The starting design is a 69-residue helical minibinder that lays its first helix against a bacterial sensory transduction regulator from Desulfotomaculaceae.

The target sequence is: MELSQGYPFSLAMLKKCRTLYEQAGLVTSWAEPSEDAPFHSLLVRFDKVGGRESSVTMELCFLPYLEEAASEGVYLLQTFITITENIFSAAAAELLKIVAKINTQLPVGAYGFFEDTGVVYFKYNIIINESAGEEAIIKTINQQSGLILHQIYLFIDAILDVAEGIKPAAEAWQSAPLL

The starting binder sequence is: MDQQILIMIIMSGFYPLFPSKELKEFRKDLADYLRNNEFTEKIEKKAEEVIEEIDEILEIRKENGEEPR

Backbone model:
């Protein structure tokens, strides 16, 4: 997979988002491409989320899979949020159940689970057309980010209760707020 | 709701599309933070505008028979 050196548009969009978020008092950082993540990422940190007061980082990046489409002004924006990286394999079956139940209620994106690494995440990918214009694109990114973070707030405790073995999926689901 | 997420939702401009139950809870959190002086002056002004907008949205939904959700 070639690193995208032809994405000045996508970098400009992420930098504008960063400026807006920092002006609002949010904590951000920048991740340069690496072998494991061959794209630039804007990271936005949220502390003390939910009853567990978890730390959550929202990662915004433009994926490099659409090199030919980028030459046509079409980009793939990913929002990725790690919920936890510390689950026991014994919780895996119940975790899959709670994630599936939560996903039926989501207007966008989905929670997922990498069983091999013990990572629970949220992921949402959209197509961005450069022709829509900078203002509209920034508005779209901001709107979906607010929706996504609200969804994280609503379900993070239920997910963590199951991931840590505190509740079975059925009990965590009954306790979860509804959209 | 955590203050940082609440700020992000304010900035997002998506809240007018929330179901009424979620709008009411969001409004309550905003009002609580405003009462406790927990926002910067800039965010405080925006939060006040958002509360007024939410009240207008909820009133319109009530007049249209859309509140039962």

Every structure here is computed, and every change in binding reflects how a prediction rates a variant's interface, with nothing measured.

Near the binder's N-terminus, Met1 rests on the target's Tyr153, while Gln4 lies against Leu26 and Phe46 and hydrogen bonds to the backbone of Asp47. Further along the first helix, Ile5, Ile7, Met8, Ile9 and Met11 cover a largely hydrophobic surface that includes the target's Tyr21, Leu26, Phe46, Val49 and Leu149. The binder's Ser12, Phe14, Phe18 and Glu22 meet the target helix bearing Gln143, Leu147 and His150. This design is the current lead as the rounds begin.

Round 1 tests E22A, and its predicted binding is about equivalent to that of the current lead. Glu22, in the binder's second helix, lies against the target's His150 and forms a hydrogen bond with it, whereas alanine only grazes the histidine. The bond therefore seems to be worth little, as is common when water can satisfy both partners instead. The lead keeps Glu22.

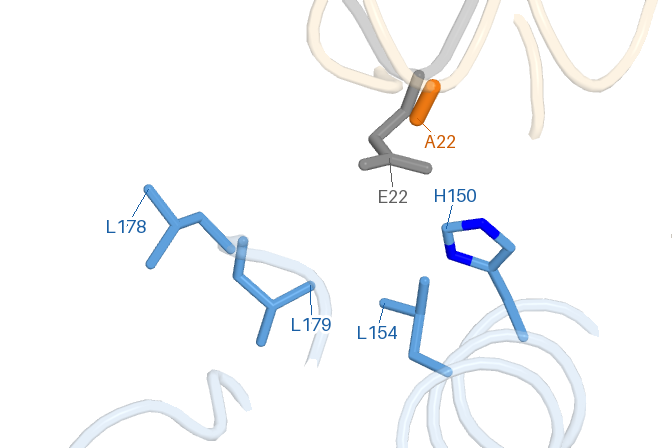
E22A is shown with the target's His150, Leu154, Leu178 and Leu179, with the old side chain in gray, the new one in orange and target residues in blue. Dashes in these pictures mark polar contacts in a single prediction; the discussion ignores those that don't recur across predictions.

In round 2, D2Y appears to impair predicted binding severely. Asp2 sits in the binder's N-terminal loop and only brushes the target's Asp47 and Lys48. The tyrosine variant cannot be placed on the target with confidence, so it has no contacts to interpret. A bulky ring may suit this charged edge poorly, but such light original contacts do not explain so large a loss.

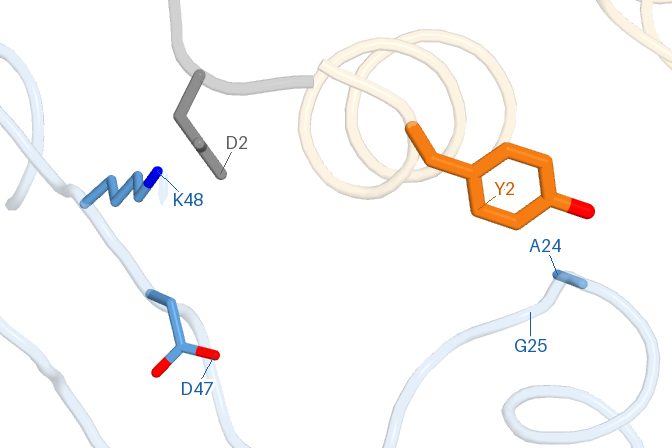
D2Y is overlaid on the earlier pose, near the target's Ala24, Gly25, Asp47 and Lys48.

Round 3 brings I9E, which may render the binder less potent than the current lead, according to the prediction. Ile9, on the first helix, sits against the target's Gly146 and His150, and with glutamate no reliable pose emerges. Glycine has no side chain, so it lets a neighbouring helix come close. A carboxylate in that space would probably have to shed water without finding an adequate partner.

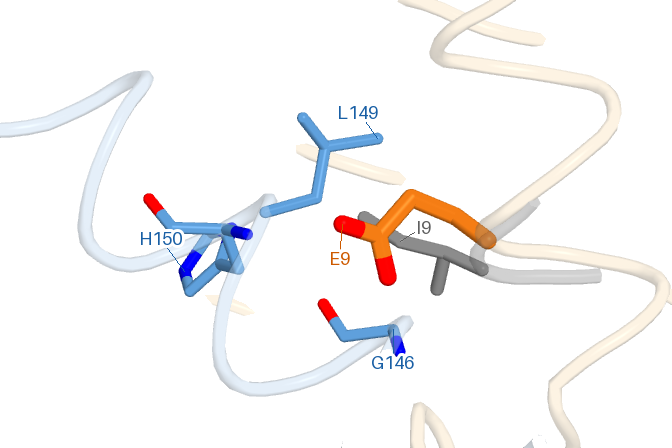
I9E is shown with the target's Gly146, Leu149 and His150.

As a variant of the current lead, Q4L in round 4 is predicted to be a far weaker binder. The binder's Gln4 does two jobs, lying against the target's Leu26 and Phe46 while its amide bonds to the backbone of Asp47. Leucine could in principle do the first but not the second, and its placement is uncertain. The likely lesson is that hydrophobic neighbours do not make a site wholly hydrophobic, since exposed backbone also needs partners.

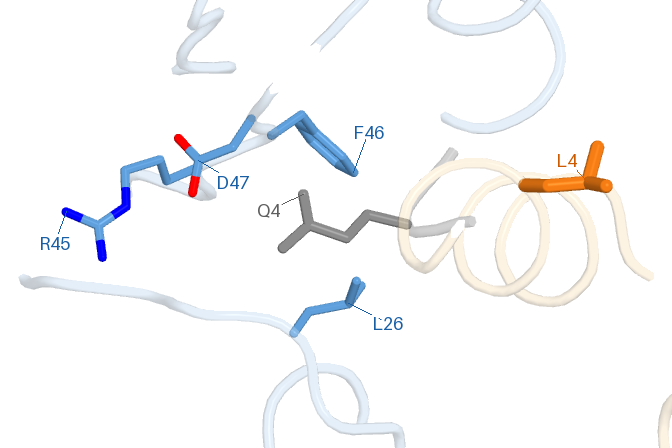
Q4L is overlaid on the earlier pose, beside the target's Leu26, Arg45, Phe46 and Asp47.

In round 5, it would seem that M8Q leaves predicted affinity lower. Met8 lies in the middle of the binder's first helix and reaches into a pocket formed by the target's Tyr21, Leu26, Phe46, Ser145 and Leu149. Glutamine has similar length and flexibility, yet gives no dependable pose. Its polar amide is presumably costly to bury among these mostly nonpolar side chains.

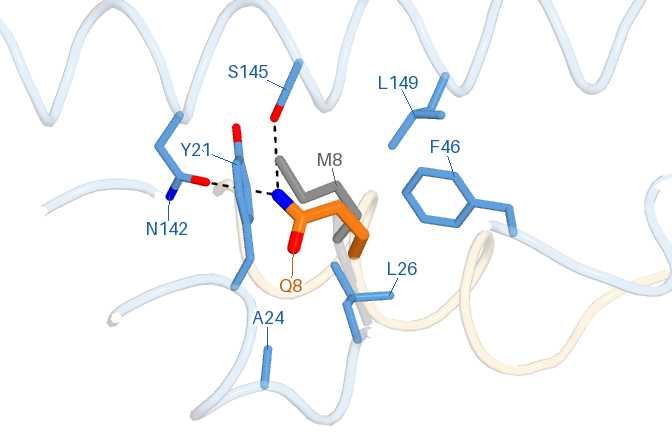
M8Q is shown among target residues including Tyr21, Leu26, Phe46, Ser145 and Leu149.

What happens to modelled binding with M8T, in round 6, is that it goes down. Again the binder has no well-defined position on the target. Threonine is short and carries a hydroxyl, so it probably cannot reach across the pocket from Tyr21 to Leu149 as methionine does. Its branching close to the backbone also makes it a poorer helix former.

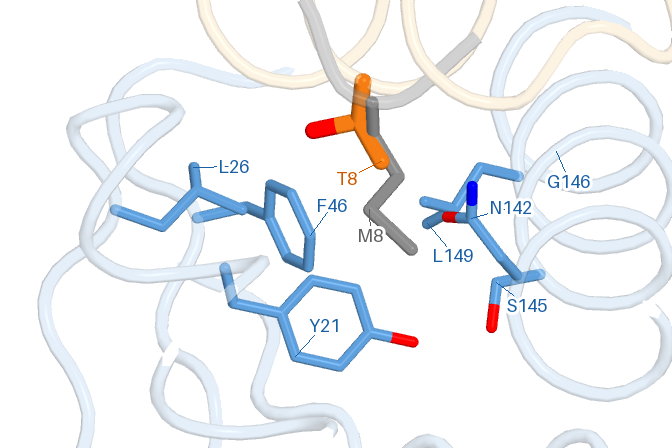
M8T is shown among target residues including Tyr21, Leu26, Phe46 and Leu149.

Round 7 tests M1F, whose predicted binding is far worse than that of the current lead. Met1, at the tip of the binder's N-terminal loop, lies on the ring of the target's Tyr153. Phenylalanine might seem a natural partner for tyrosine, but the prediction finds no convincing arrangement of the complex. A rigid ring may be less able than methionine to adapt to this surface.

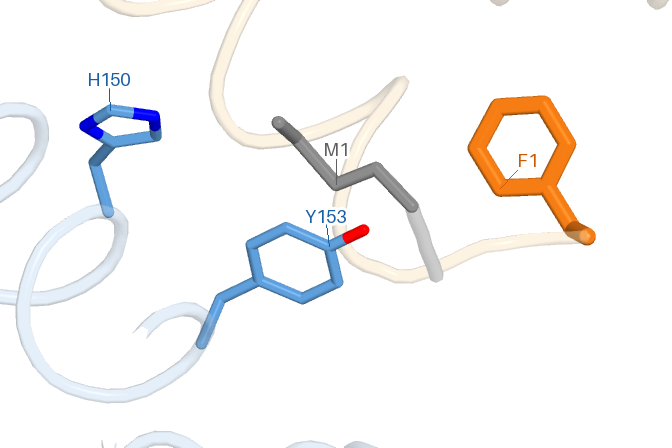
M1F is overlaid on the earlier pose, near the target's His150 and Tyr153.

In round 8, M8H appears to weaken predicted binding sharply, even more than the earlier mutations at this position. Methionine's fit against the target's Tyr21, Leu26 and Phe46 gives way to an unresolved pose. Histidine is both polar and rigid, which may compound the difficulty. All three replacements bring polar atoms into the pocket, consistent with a preference for a long nonpolar chain.

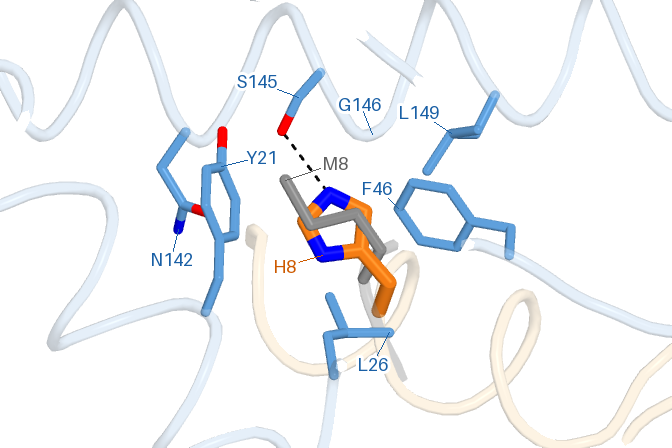
M8H is shown among target residues including Tyr21, Leu26, Phe46 and Leu149.

Round 9 brings M1L, which may render the binder much less potent than the current lead in the computed comparison. Leucine is about as large and hydrophobic as methionine, but it is branched and has less reach. Where Met1 settles on the target's Tyr153, this variant yields no trustworthy pose. Hydrophobicity alone does not seem to be enough here.

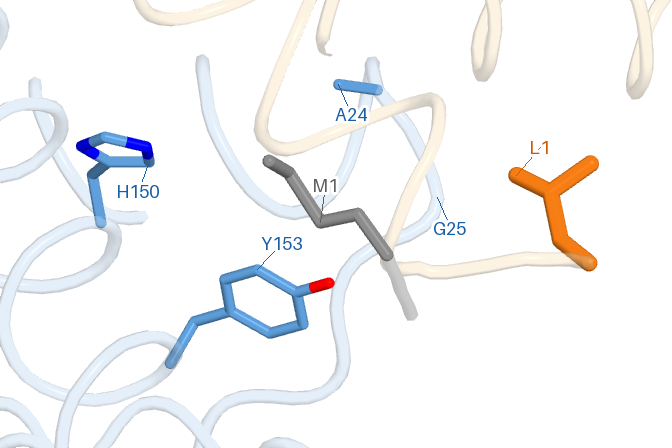
M1L is overlaid on the earlier pose, with the target's Ala24, Gly25, His150 and Tyr153.

As a variant of the current lead, M1Q in round 10 is expected to bind far more weakly. Glutamine keeps a flexible chain but ends in a polar amide, and the binder's placement is again uncertain. Methionine may be preferred on the target's Tyr153 because it is at once slender, flexible and nonpolar, although that contact hardly explains the size of these losses. After these rounds the starting design is still the lead.

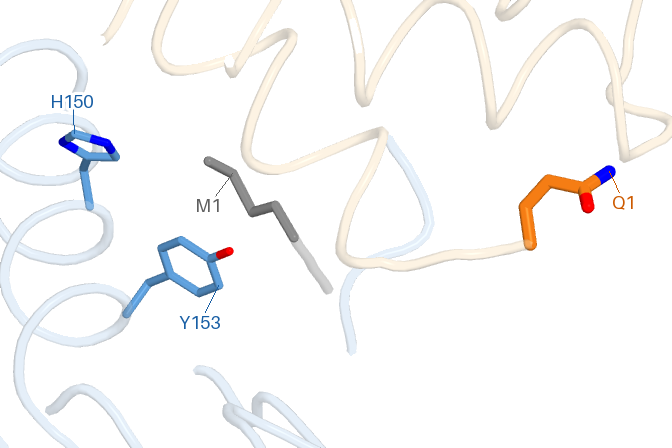
M1Q is overlaid on the earlier pose, near the target's His150 and Tyr153.

In round 11, it would seem that E22F leaves predicted affinity higher. Phenylalanine gives up glutamate's hydrogen bond to the target's His150, but lies against both His150 and Tyr153. Since alanine here made little difference, the gain probably comes from the added aromatic surface rather than from removing the charge.

The rest of the interface shifts too. The binder's Ile7 gains contact with Ala24, and Asp2 moves against the like-charged Asp47. Gln4 loses its bond to the Asp47 backbone, Ile5 leaves Leu149, and Ile9 leaves His150. E22F is carried forward in the new lead.

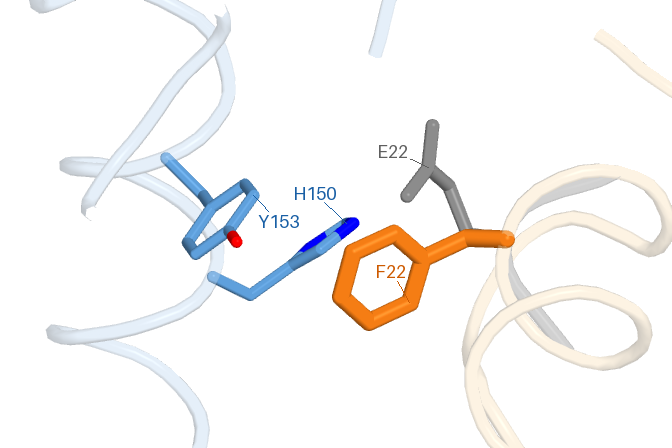
E22F is shown with the target's His150 and Tyr153, with the old binder overlaid on the new pose.

What happens to predicted binding with S12Q, in round 12, is that it falls steeply. In the current lead, Ser12 of the first helix only skims the target's Asn142, Gln143 and Gly146. The glutamine variant has no reliable pose. Light contact need not mean spare room, and a longer side chain could plausibly push the two helices apart.

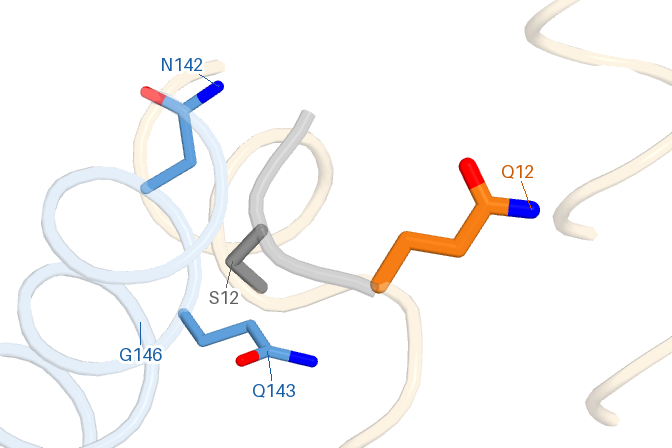
S12Q is overlaid on the earlier pose, beside the target's Asn142, Gln143 and Gly146.

Round 13 tests Q4E, and its computed binding is worse than that of the current lead. The binder's Gln4 still lies against Leu26 and Phe46, but now hydrogen bonds to the backbone of the target's Val27 and Arg45. Glutamate has nearly the same shape, yet leaves the pose in doubt. It cannot donate a hydrogen bond, and it brings negative charge near the target's Asp47. Together with Q4L, this suggests that the site wants a neutral amide.

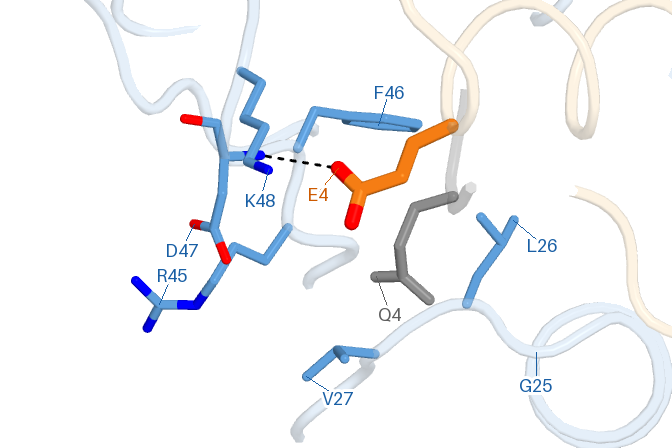
Q4E is shown with target residues including Leu26, Val27, Arg45, Phe46 and Asp47.

In round 14, E66D appears to impair modelled binding. The position lies in the binder's C-terminal loop, where neither glutamate nor the shorter aspartate makes lasting contact with the target. Elsewhere, the binder's Gln4 regains its bond to the Asp47 backbone, Asp2 is no longer close to the charge of Asp47, and Pro19 loses contact with His150. These mixed changes do not explain the decline, and Glu66 stays.

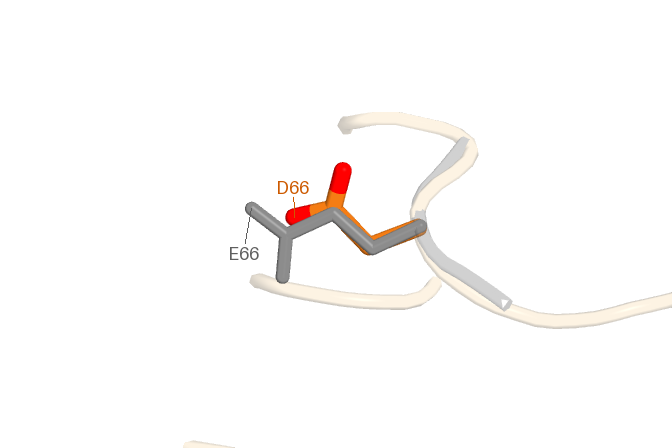
E66D is shown with the old binder overlaid on the new pose and no target residue close enough to draw.

Round 15 brings M11L, which may render the binder more potent than the current lead, as predicted. Met11, on the first helix, touches the target's Leu20, Tyr21 and Ala24, while leucine keeps only Tyr21 and Ala24. A broader reach is thus not always an advantage. Leucine may fit more snugly or give up less freedom on binding, though the contacts do not settle this. M11L joins E22F in the lead.

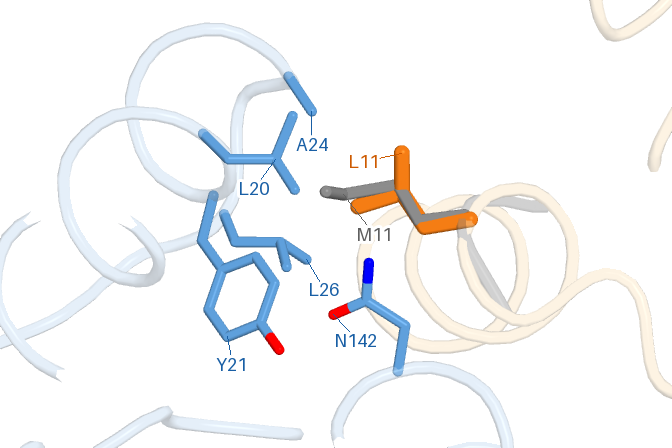
M11L is shown with target residues including Leu20, Tyr21 and Ala24.

As a variant of the current lead, T40I in round 16 is predicted to be about equally effective at binding. Thr40, in a binder loop, just brushes the target's Gln23 and Ala24, and isoleucine sits more firmly on Ala24. The binder's Arg69 also gains a hydrogen bond to the backbone of Leu179, while Phe18 loses contact with Leu147. These changes may cancel or may each matter little. The mutation is not kept.

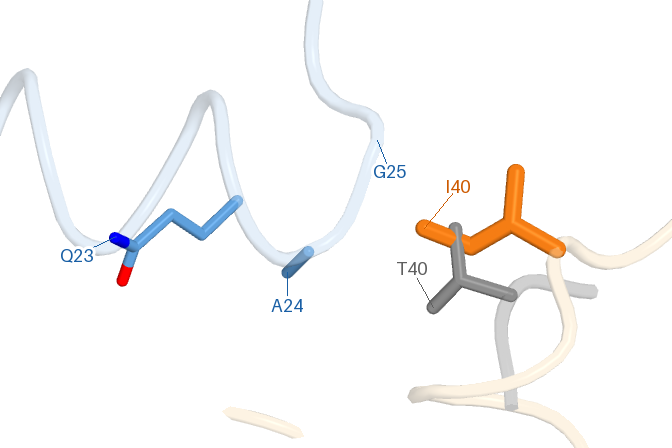
T40I is shown with the target's Gln23, Ala24 and Gly25.

In round 17, it would seem that F14M leaves predicted affinity far higher. In the current lead, Phe14, in the loop after the first helix, rests on the target's Leu147. Methionine keeps that contact and also reaches Gln143. Its flexible chain can probably follow the surface between these residues, a helical turn apart, better than a flat ring can. F14M is carried forward.

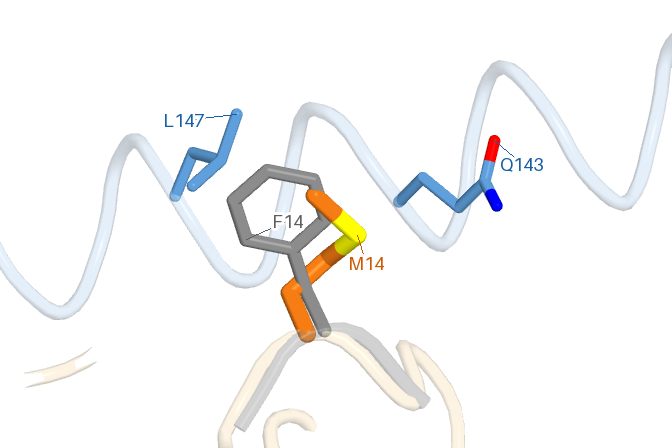
F14M is shown with the target's Gln143 and Leu147.

The best design overall combines E22F, M11L and F14M. It has a confidently modelled interface and is predicted to bind far better than the starting design.

Its sequence is: MDQQILIMIILSGMYPLFPSKFLKEFRKDLADYLRNNEFTEKIEKKAEEVIEEIDEILEIRKENGEEPR

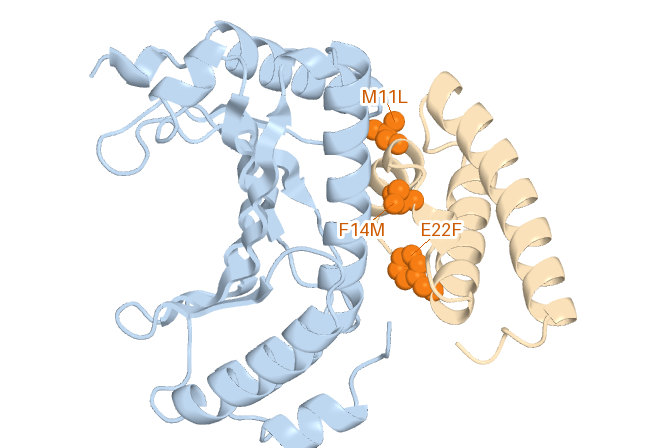
The whole final complex is shown with the target in pale blue, the binder in pale orange and the side chains that differ from the start as orange spheres.

For this target, the predictions favor a binder helix with a nonpolar face over Tyr21, Leu26, Phe46 and Leu149. The binder's Met8 fills that pocket, flanked by Ile5, Ile7 and the compact Leu11 against Tyr21. Beside it, a neutral amide at position 4 suits the target's exposed backbone. Along the target helix from Gln143 to Tyr153, the preferred partners are a flexible methionine at position 14, an aromatic ring at position 22 spanning His150 and Tyr153, and methionine at position 1. In the final model, the binder's Phe18, Glu25, Ile43 and Arg69 add further contacts, but none was tested by mutation.

The predictions weigh against polar residues at binder position 8, negative charge at positions 4 and 9, leucine at position 4, and bulkier side chains in place of Asp2 or Ser12. They also favor leaving Met1 and Glu66 alone, since even conservative changes there lower predicted binding.